Biochemist: The target is 5-amino-6-(5-phosphoribosylamino)uracil reductase from Pseudomonas, and the binder is a nanobody, numbered sequentially rather than by an antibody scheme.

Target: MNKPYVIIHTLTSLDGRIHNIDLPQFDSAALQYEQLALHADQQVFNIQCYLNGRVTTDDNNTFYHEPDVNESVDPVLEGDFVAHAKVSMHYASIDPSGRLGWQENFVDYGTRRAHMVSVLTEGAGNAYKDLLRSLGISYVIAGQDSLDNTLVLQKLATLFGMERVMIGGGGVLN

Starting nanobody: DVQLQASGGGSVQAGGSLRLSCVASQNLLLFFVIGWYRQVPGSQRERVALIKNDRINYAGSVEGRFTISRDNAKNSIYLQMNNLKPEDSAVYYCRADSFFSYWGQGTQVTVSS

This is the structural model for those sequences.
Amino acid sequence: MNKPYVIIHTLTSLDGRIHNIDLPQFDSAALQYEQLALHADQQVFNIQCYLNGRVTTDDNNTFYHEPDVNESVDPVLEGDFVAHAKVSMHYASIDPSGRLGWQENFVDYGTRRAHMVSVLTEGAGNAYKDLLRSLGISYVIAGQDSLDNTLVLQKLATLFGMERVMIGGGGVLN
Amino acid sequence: DVQLQASGGGSVQAGGSLRLSCVASQNLLLFFVIGWYRQVPGSQRERVALIKNDRINYAGSVEGRFTISRDNAKNSIYLQMNNLKPEDSAVYYCRADSFFSYWGQGTQVTVSS
Repeated sequence: MNKPYVIIHTLTSLDGRIHNIDLPQFDSAALQYEQLALHADQQVFNIQCYLNGRVTTDDNNTFYHEPDVNESVDPVLEGDFVAHAKVSMHYASIDPSGRLGWQENFVDYGTRRAHMVSVLTEGAGNAYKDLLRSLGISYVIAGQDSLDNTLVLQKLATLFGMERVMIGGGGVLN
Repeated sequence: DVQLQASGGGSVQAGGSLRLSCVASQNLLLFFVIGWYRQVPGSQRERVALIKNDRINYAGSVEGRFTISRDNAKNSIYLQMNNLKPEDSAVYYCRADSFFSYWGQGTQVTVSS
């Protein structure tokens, strides 16, 4: 069974403290963890995907922009869509019904670029999938009415070769 | 740890203005999302305004009346609140968000009719 190793970022449940890492240029343990996890090409954690929920993505990346869909488009091809399979890092957003208003297909973390993967269910509309295709944003469909978490991880591993996935803190998928 | 100090709350008549300030204890990196949230007792905190680099978002209820800005030299973020209404009364919190979230202490804003 092809599944990535999952790292859960939830430090507040463990006392909210970060210890034993002393990096120059940073005064906060949280900034040290972010640098180690996301910004350098070779990190202590060596993750290929940073996975977050819709609210976290809106707060940090899409800024509540409405998706620029065209409801008159023809049906897209069925199934998943892979745009950037061979990159060093992805950002995955849990967005079952397709509500995020992406305008780019990447997020930058220092010198490192993470390419988007949208995690959808069958509830996502055709026009939204067409928008993602036109932007070059990959998507996987993992569930009918609700998200199938096991299928999400299986598809991330098989379609993108992800071995290690970090799930962000806060309102990330239950 | 990042510490945030919010100030500038107070009481004002409807139609009036207030300016909230939030000072960070250290130089915040470009990847932090900085914002203002507000909370009425018994309710969840709601987003008021966000800023990251050159991107800004406002909640619909405050758009056109509130302006978020930042002064990187002073590690400071501001919320200019104009044409205040009684429904703007709340405790206002500043937040710095990236891999972790940091919250300031609240500052009370009270708008009387």

How does it sit?

Structural biologist: All structures and effects here come from computation, not experiment. In CDR3, Phe99 nestles among target His9, Tyr33, Glu34, Ala37, Leu38, Tyr50 and Met166, with Phe100 alongside, while Arg95 forms a salt bridge with target Asp59. CDR1 meets target Leu31, and CDR2 rests against target Phe63 and Tyr64.

Biochemist: What does mutating the nanobody's serine 98 to glycine do?

Structural biologist: Predicted affinity decreases. Ser98 hydrogen-bonds to target Glu34, whereas glycine only grazes target Asn60, and the binder shifts. The lost bond may be the cost in this setting.

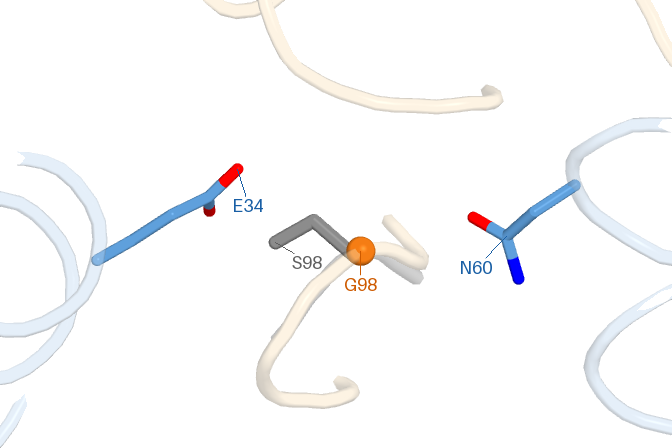
Serine 98 to glycine, with the old side chain gray, the new residue orange, and target Glu34 and Asn60 blue. Each close-up shows one of several predicted models, with close polar atoms joined by dashes; some don't hold up in repeat predictions, and the text doesn't count them.

Biochemist: What about arginine 95 to histidine with phenylalanine 100 to isoleucine?

Structural biologist: Predicted affinity is far lower, with no reliable placement of the binder. Histidine probably cannot maintain the salt bridge, and isoleucine replaces a ring lying against target His9, Leu11, Ala30 and Tyr33. Either could be responsible.

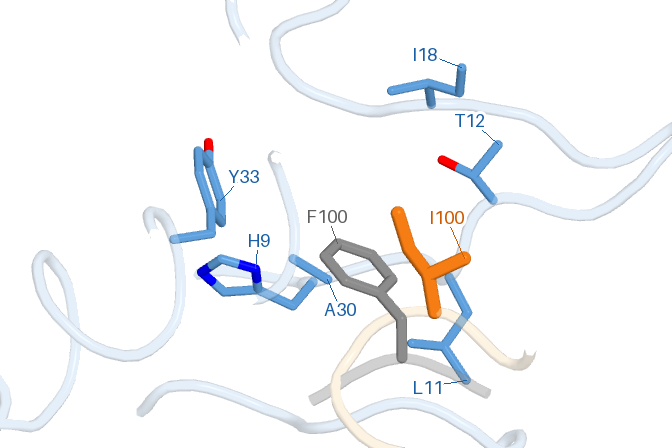
Phenylalanine 100 to isoleucine, near target His9, Leu11, Ala30 and Tyr33.

Biochemist: And leucine 29 to glutamine, asparagine 57 to tyrosine and phenylalanine 99 to valine?

Structural biologist: The predicted effect is strongly negative, and the pose becomes uncertain. Leu29 hardly contacts the target, but Asn57 hydrogen-bonds to the backbone of target Phe63, and valine probably underfills Phe99's pocket. Their contributions cannot be separated.

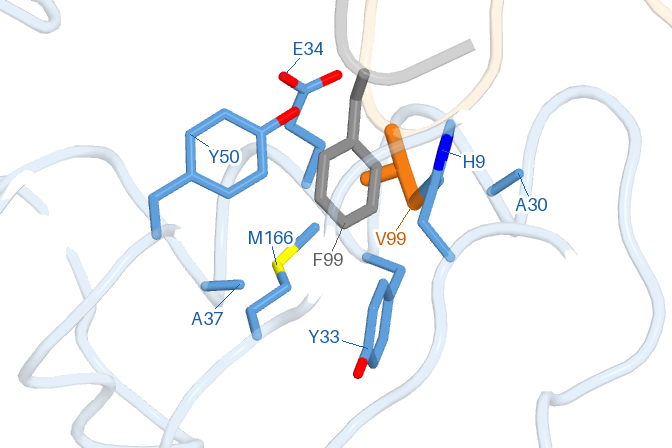
Phenylalanine 99 to valine, among target His9, Tyr33, Tyr50 and Met166.

Biochemist: Leucine 28 to isoleucine, leucine 30 to phenylalanine and aspartate 97 to asparagine?

Structural biologist: Predicted affinity is essentially unchanged, so the parent sequence stays. Positions 28 and 30 make no consistent contact before or after. Asn97 keeps the hydrogen bond to target Asn60 and removes a negative charge near target Asp59, while Phe99 loses contact with target Ala37. Relieving that repulsion brings no evident gain in this combination.

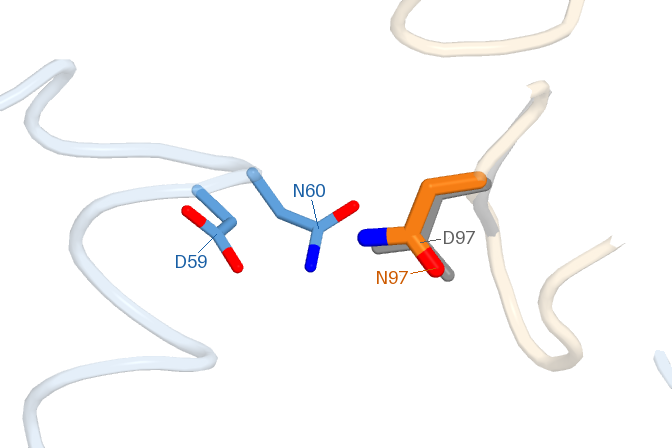
Aspartate 97 to asparagine, beside target Asp59 and Asn60.

Biochemist: How do asparagine 57 to tyrosine, aspartate 97 to proline and phenylalanine 100 to threonine fare?

Structural biologist: That variant is far inferior by the score and has no dependable pose. It replaces both residues hydrogen-bonding to target Phe63 and Asn60 and removes a well-packed ring. Proline may also distort CDR3.

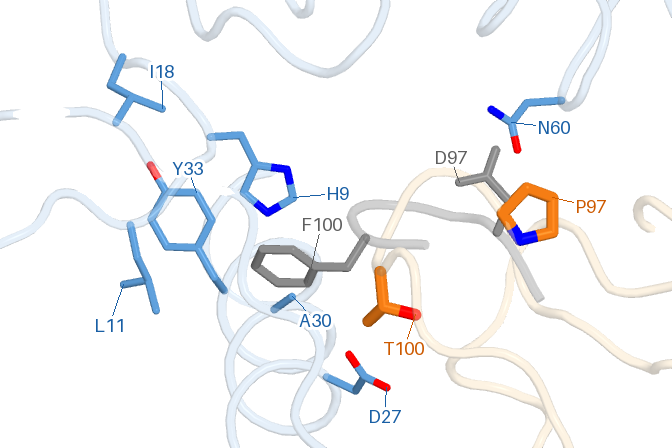
Phenylalanine 100 to threonine and aspartate 97 to proline, with target His9, Tyr33 and Asn60.

Biochemist: And phenylalanine 99 to asparagine alone?

Structural biologist: Predicted affinity decreases sharply, and no convincing complex emerges. A small polar amide is probably a poor substitute for a ring in the largely hydrophobic pocket around target Leu38, Tyr50 and Met166.

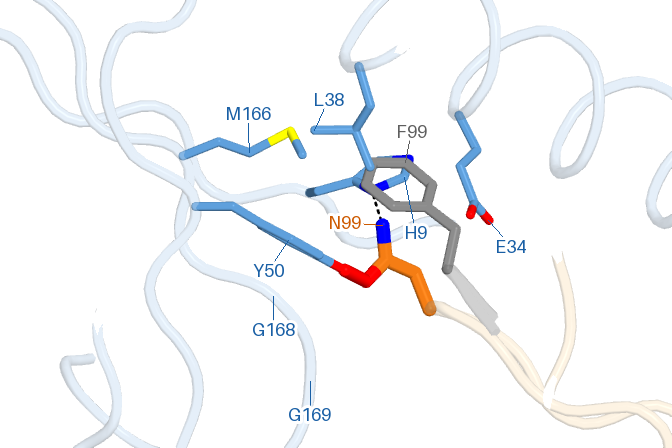
Phenylalanine 99 to asparagine, with target His9, Leu38, Tyr50 and Met166.

Biochemist: In CDR2, what about leucine 50 to arginine?

Structural biologist: Predicted affinity is much lower, with the placement unresolved. Leu50 sits against target Asp59, Phe63 and Tyr64. Despite the nearby aspartate, a long charged side chain probably fits badly against those rings.

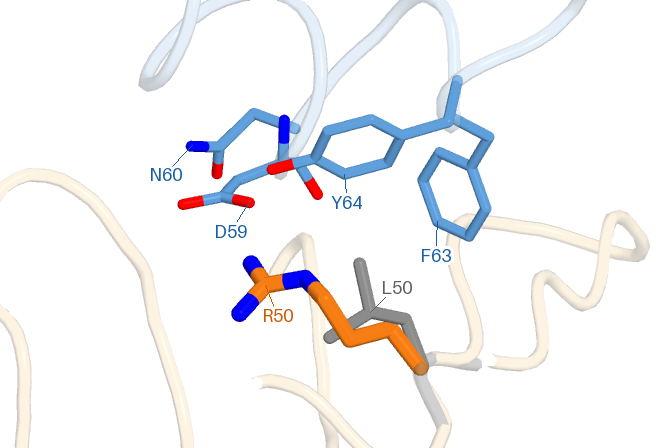
Leucine 50 to arginine, overlaid on the earlier pose beside target Asp59, Phe63 and Tyr64.

Biochemist: Valine 33 to methionine, arginine 55 to histidine and serine 98 to glycine?

Structural biologist: Predicted affinity increases, and this becomes the parent sequence. Val33 touches target Asp59, Asn60 and Phe63; methionine keeps only Asp59. His55 stays against target Phe63 but lacks arginine's hydrogen bond to the backbone of target Asn61, and Gly98 again gives up target Glu34. However, the binder shifts, and its Lys52 now packs against and hydrogen-bonds to target Asn60. Since Gly98 alone is unfavorable, the gain presumably comes from the other mutations or the combination.

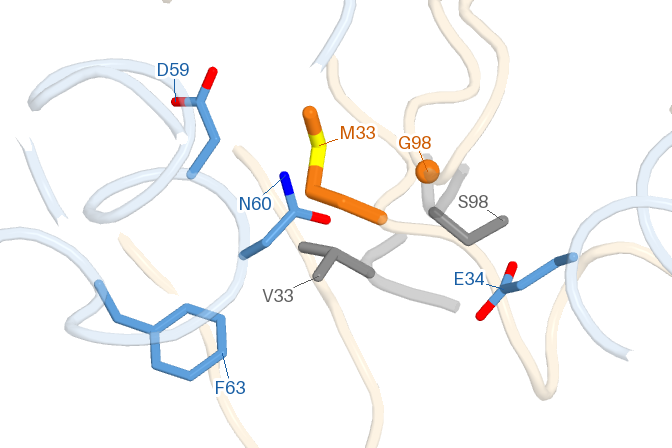
Valine 33 to methionine and serine 98 to glycine, with target Glu34, Asp59, Asn60 and Phe63.

Biochemist: What follows from leucine 50 to isoleucine with phenylalanine 99 to methionine?

Structural biologist: The predicted effect is positive, and both carry forward. Ile50 retains target Asp59 and Tyr64 but leaves Phe63. Met99 reaches the same pocket residues as phenylalanine, and its backbone regains a hydrogen bond to target Glu34 that the parent sequence lacks. The pose adjusts, bringing binder Phe32 against target Leu31. Flexible, hydrophobic methionine plausibly suits the pocket, though neither mutation can take sole credit.

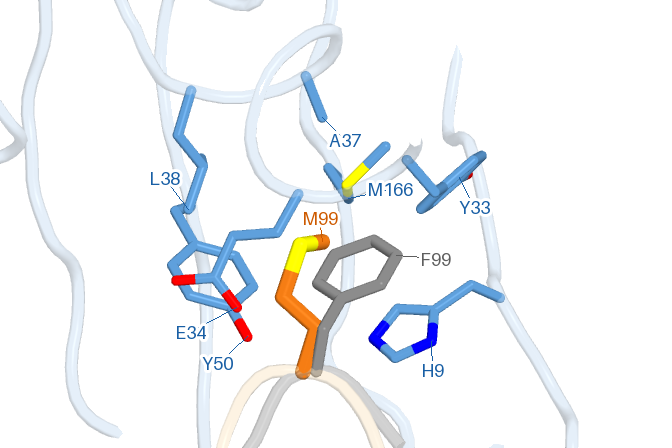
Phenylalanine 99 to methionine, among target His9, Tyr33, Glu34, Leu38 and Met166.

Biochemist: What about reverting methionine 33 to valine?

Structural biologist: Predicted affinity is far lower. Valine touches target Asn60 instead of Asp59, and the losses spread: Ile50 leaves target Tyr64, Arg95 loses its salt bridge, and Asp97 loses its bond to target Asn60. In this background, Met33 appears to keep its neighbors seated.

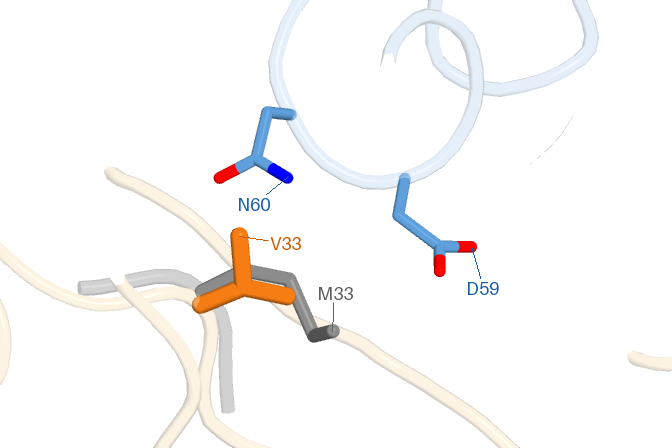
Methionine 33 to valine, beside target Asp59 and Asn60.

Biochemist: And isoleucine 51 to threonine?

Structural biologist: The predicted effect is about neutral, so Ile51 stays. Neither residue consistently reaches the target. Phe32's contact with target Leu31 and Lys52's bond to the backbone of target Asn60 disappear, apparently at little cost.

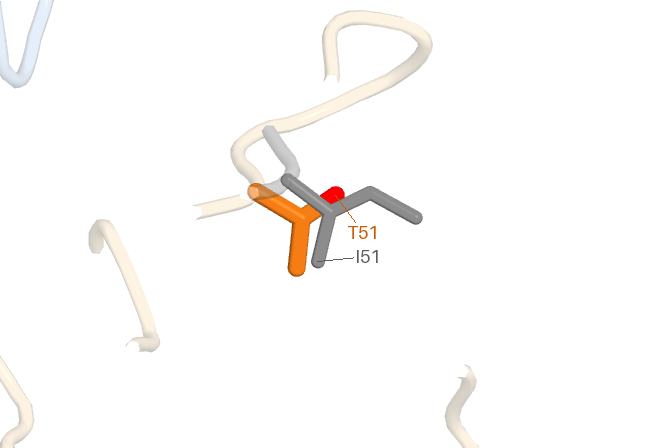
Isoleucine 51 to threonine, with no target residue near enough to draw.

Biochemist: Aspartate 97 to glycine with methionine 99 to aspartate?

Structural biologist: Predicted affinity decreases greatly, leaving no trustworthy pose. Burying a carboxylate in Met99's pocket, near target Glu34, is probably costly. Glycine also removes the side chain beside target Asn60 and may loosen the loop.

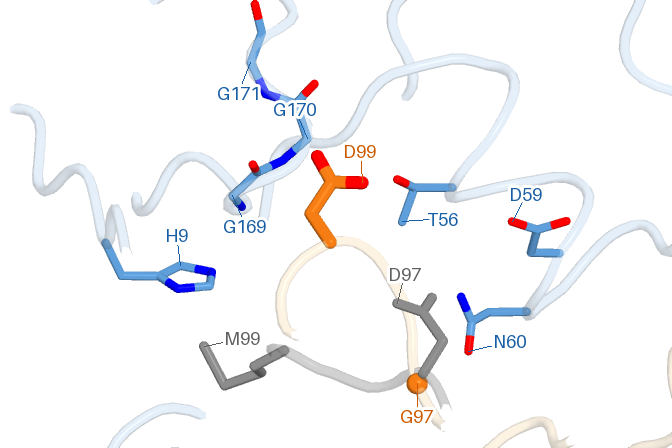
Methionine 99 to aspartate and aspartate 97 to glycine, overlaid on the earlier pose with target His9, Asp59 and Asn60.

Biochemist: What does tyrosine 102 to methionine do?

Structural biologist: The variant is superior by the score and becomes the parent sequence. Tyrosine rests on target Ala30, whereas methionine meets target Phe26. Elsewhere, binder Ser25 gains a hydrogen bond to target Asp27, and binder Asn27 bonds to target Ser28 and touches target Leu31. The slimmer side chain may let this edge settle closer.

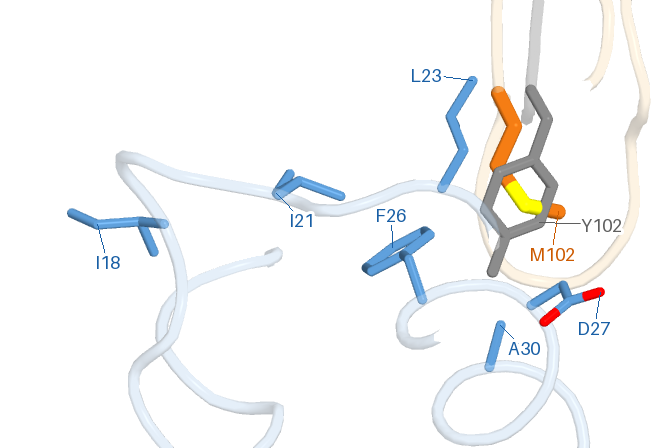
Tyrosine 102 to methionine, near target Leu23, Phe26, Asp27 and Ala30.

Biochemist: Arginine 95 to lysine with phenylalanine 100 to histidine?

Structural biologist: The predicted effect is strongly negative, and the binder cannot be placed reliably. Lysine keeps the charge but may miss arginine's geometry at target Asp59. Histidine keeps a ring but may be too polar for target Leu11 and Ala30.

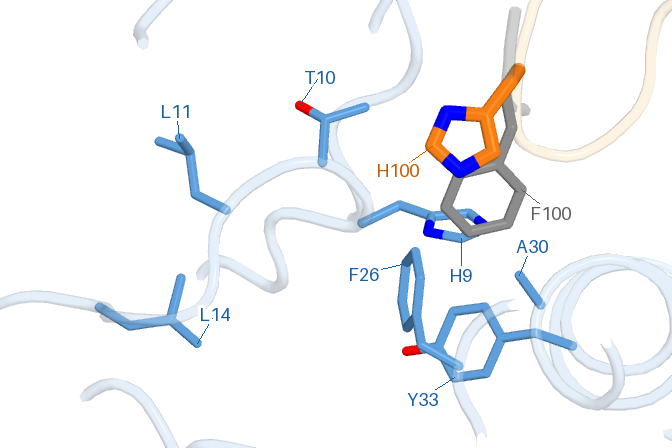
Phenylalanine 100 to histidine, near target His9, Leu11, Ala30 and Tyr33.

Biochemist: And leucine 28 to arginine?

Structural biologist: Predicted affinity is much lower, and the pose is uncertain. In the current parent sequence, Leu28 lies against target Asp27. Arginine might be expected to pair with that aspartate, so the contacts do not readily explain this result.

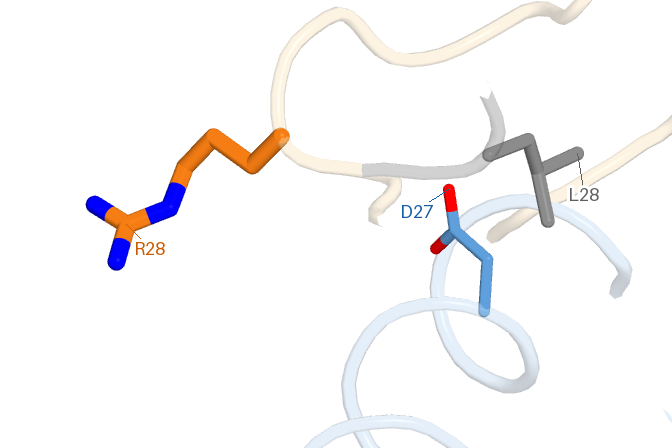
Leucine 28 to arginine, overlaid on the earlier pose beside target Asp27.

Biochemist: Which design is best overall?

Structural biologist: The one carrying Met33, Ile50, His55, Gly98, Met99 and Met102. Its predicted affinity is far higher than the starting design's, and its interface is confidently modelled.

Final nanobody: DVQLQASGGGSVQAGGSLRLSCVASQNLLLFFMIGWYRQVPGSQRERVAIIKNDHINYAGSVEGRFTISRDNAKNSIYLQMNNLKPEDSAVYYCRADGMFSMWGQGTQVTVSS

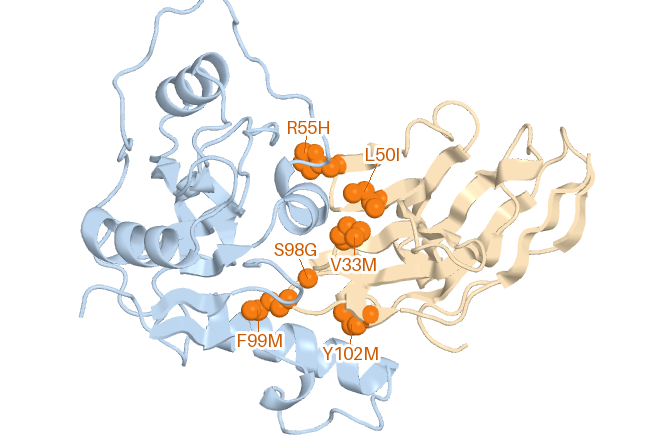
The final complex, with the target pale blue, the binder pale orange and side chains differing from the start as orange spheres.

Biochemist: So what does this target want from a binder?

Structural biologist: The predictions favor a hydrophobic CDR3 anchor: methionine or phenylalanine at 99, with Phe100 beside it. Around target Asp59, they favor Met33 over valine and leucine or isoleucine at 50, along with Arg95's salt bridge, although Arg95 and Phe100 are never mutated alone. Lys52 and Asn57 supply hydrogen bonds to target Asn60 and Phe63, and Met102 against target Phe26 is preferred to tyrosine.

They disfavor small or polar residues at 99, most clearly asparagine, and arginine at 28 or 50, even with a target aspartate nearby.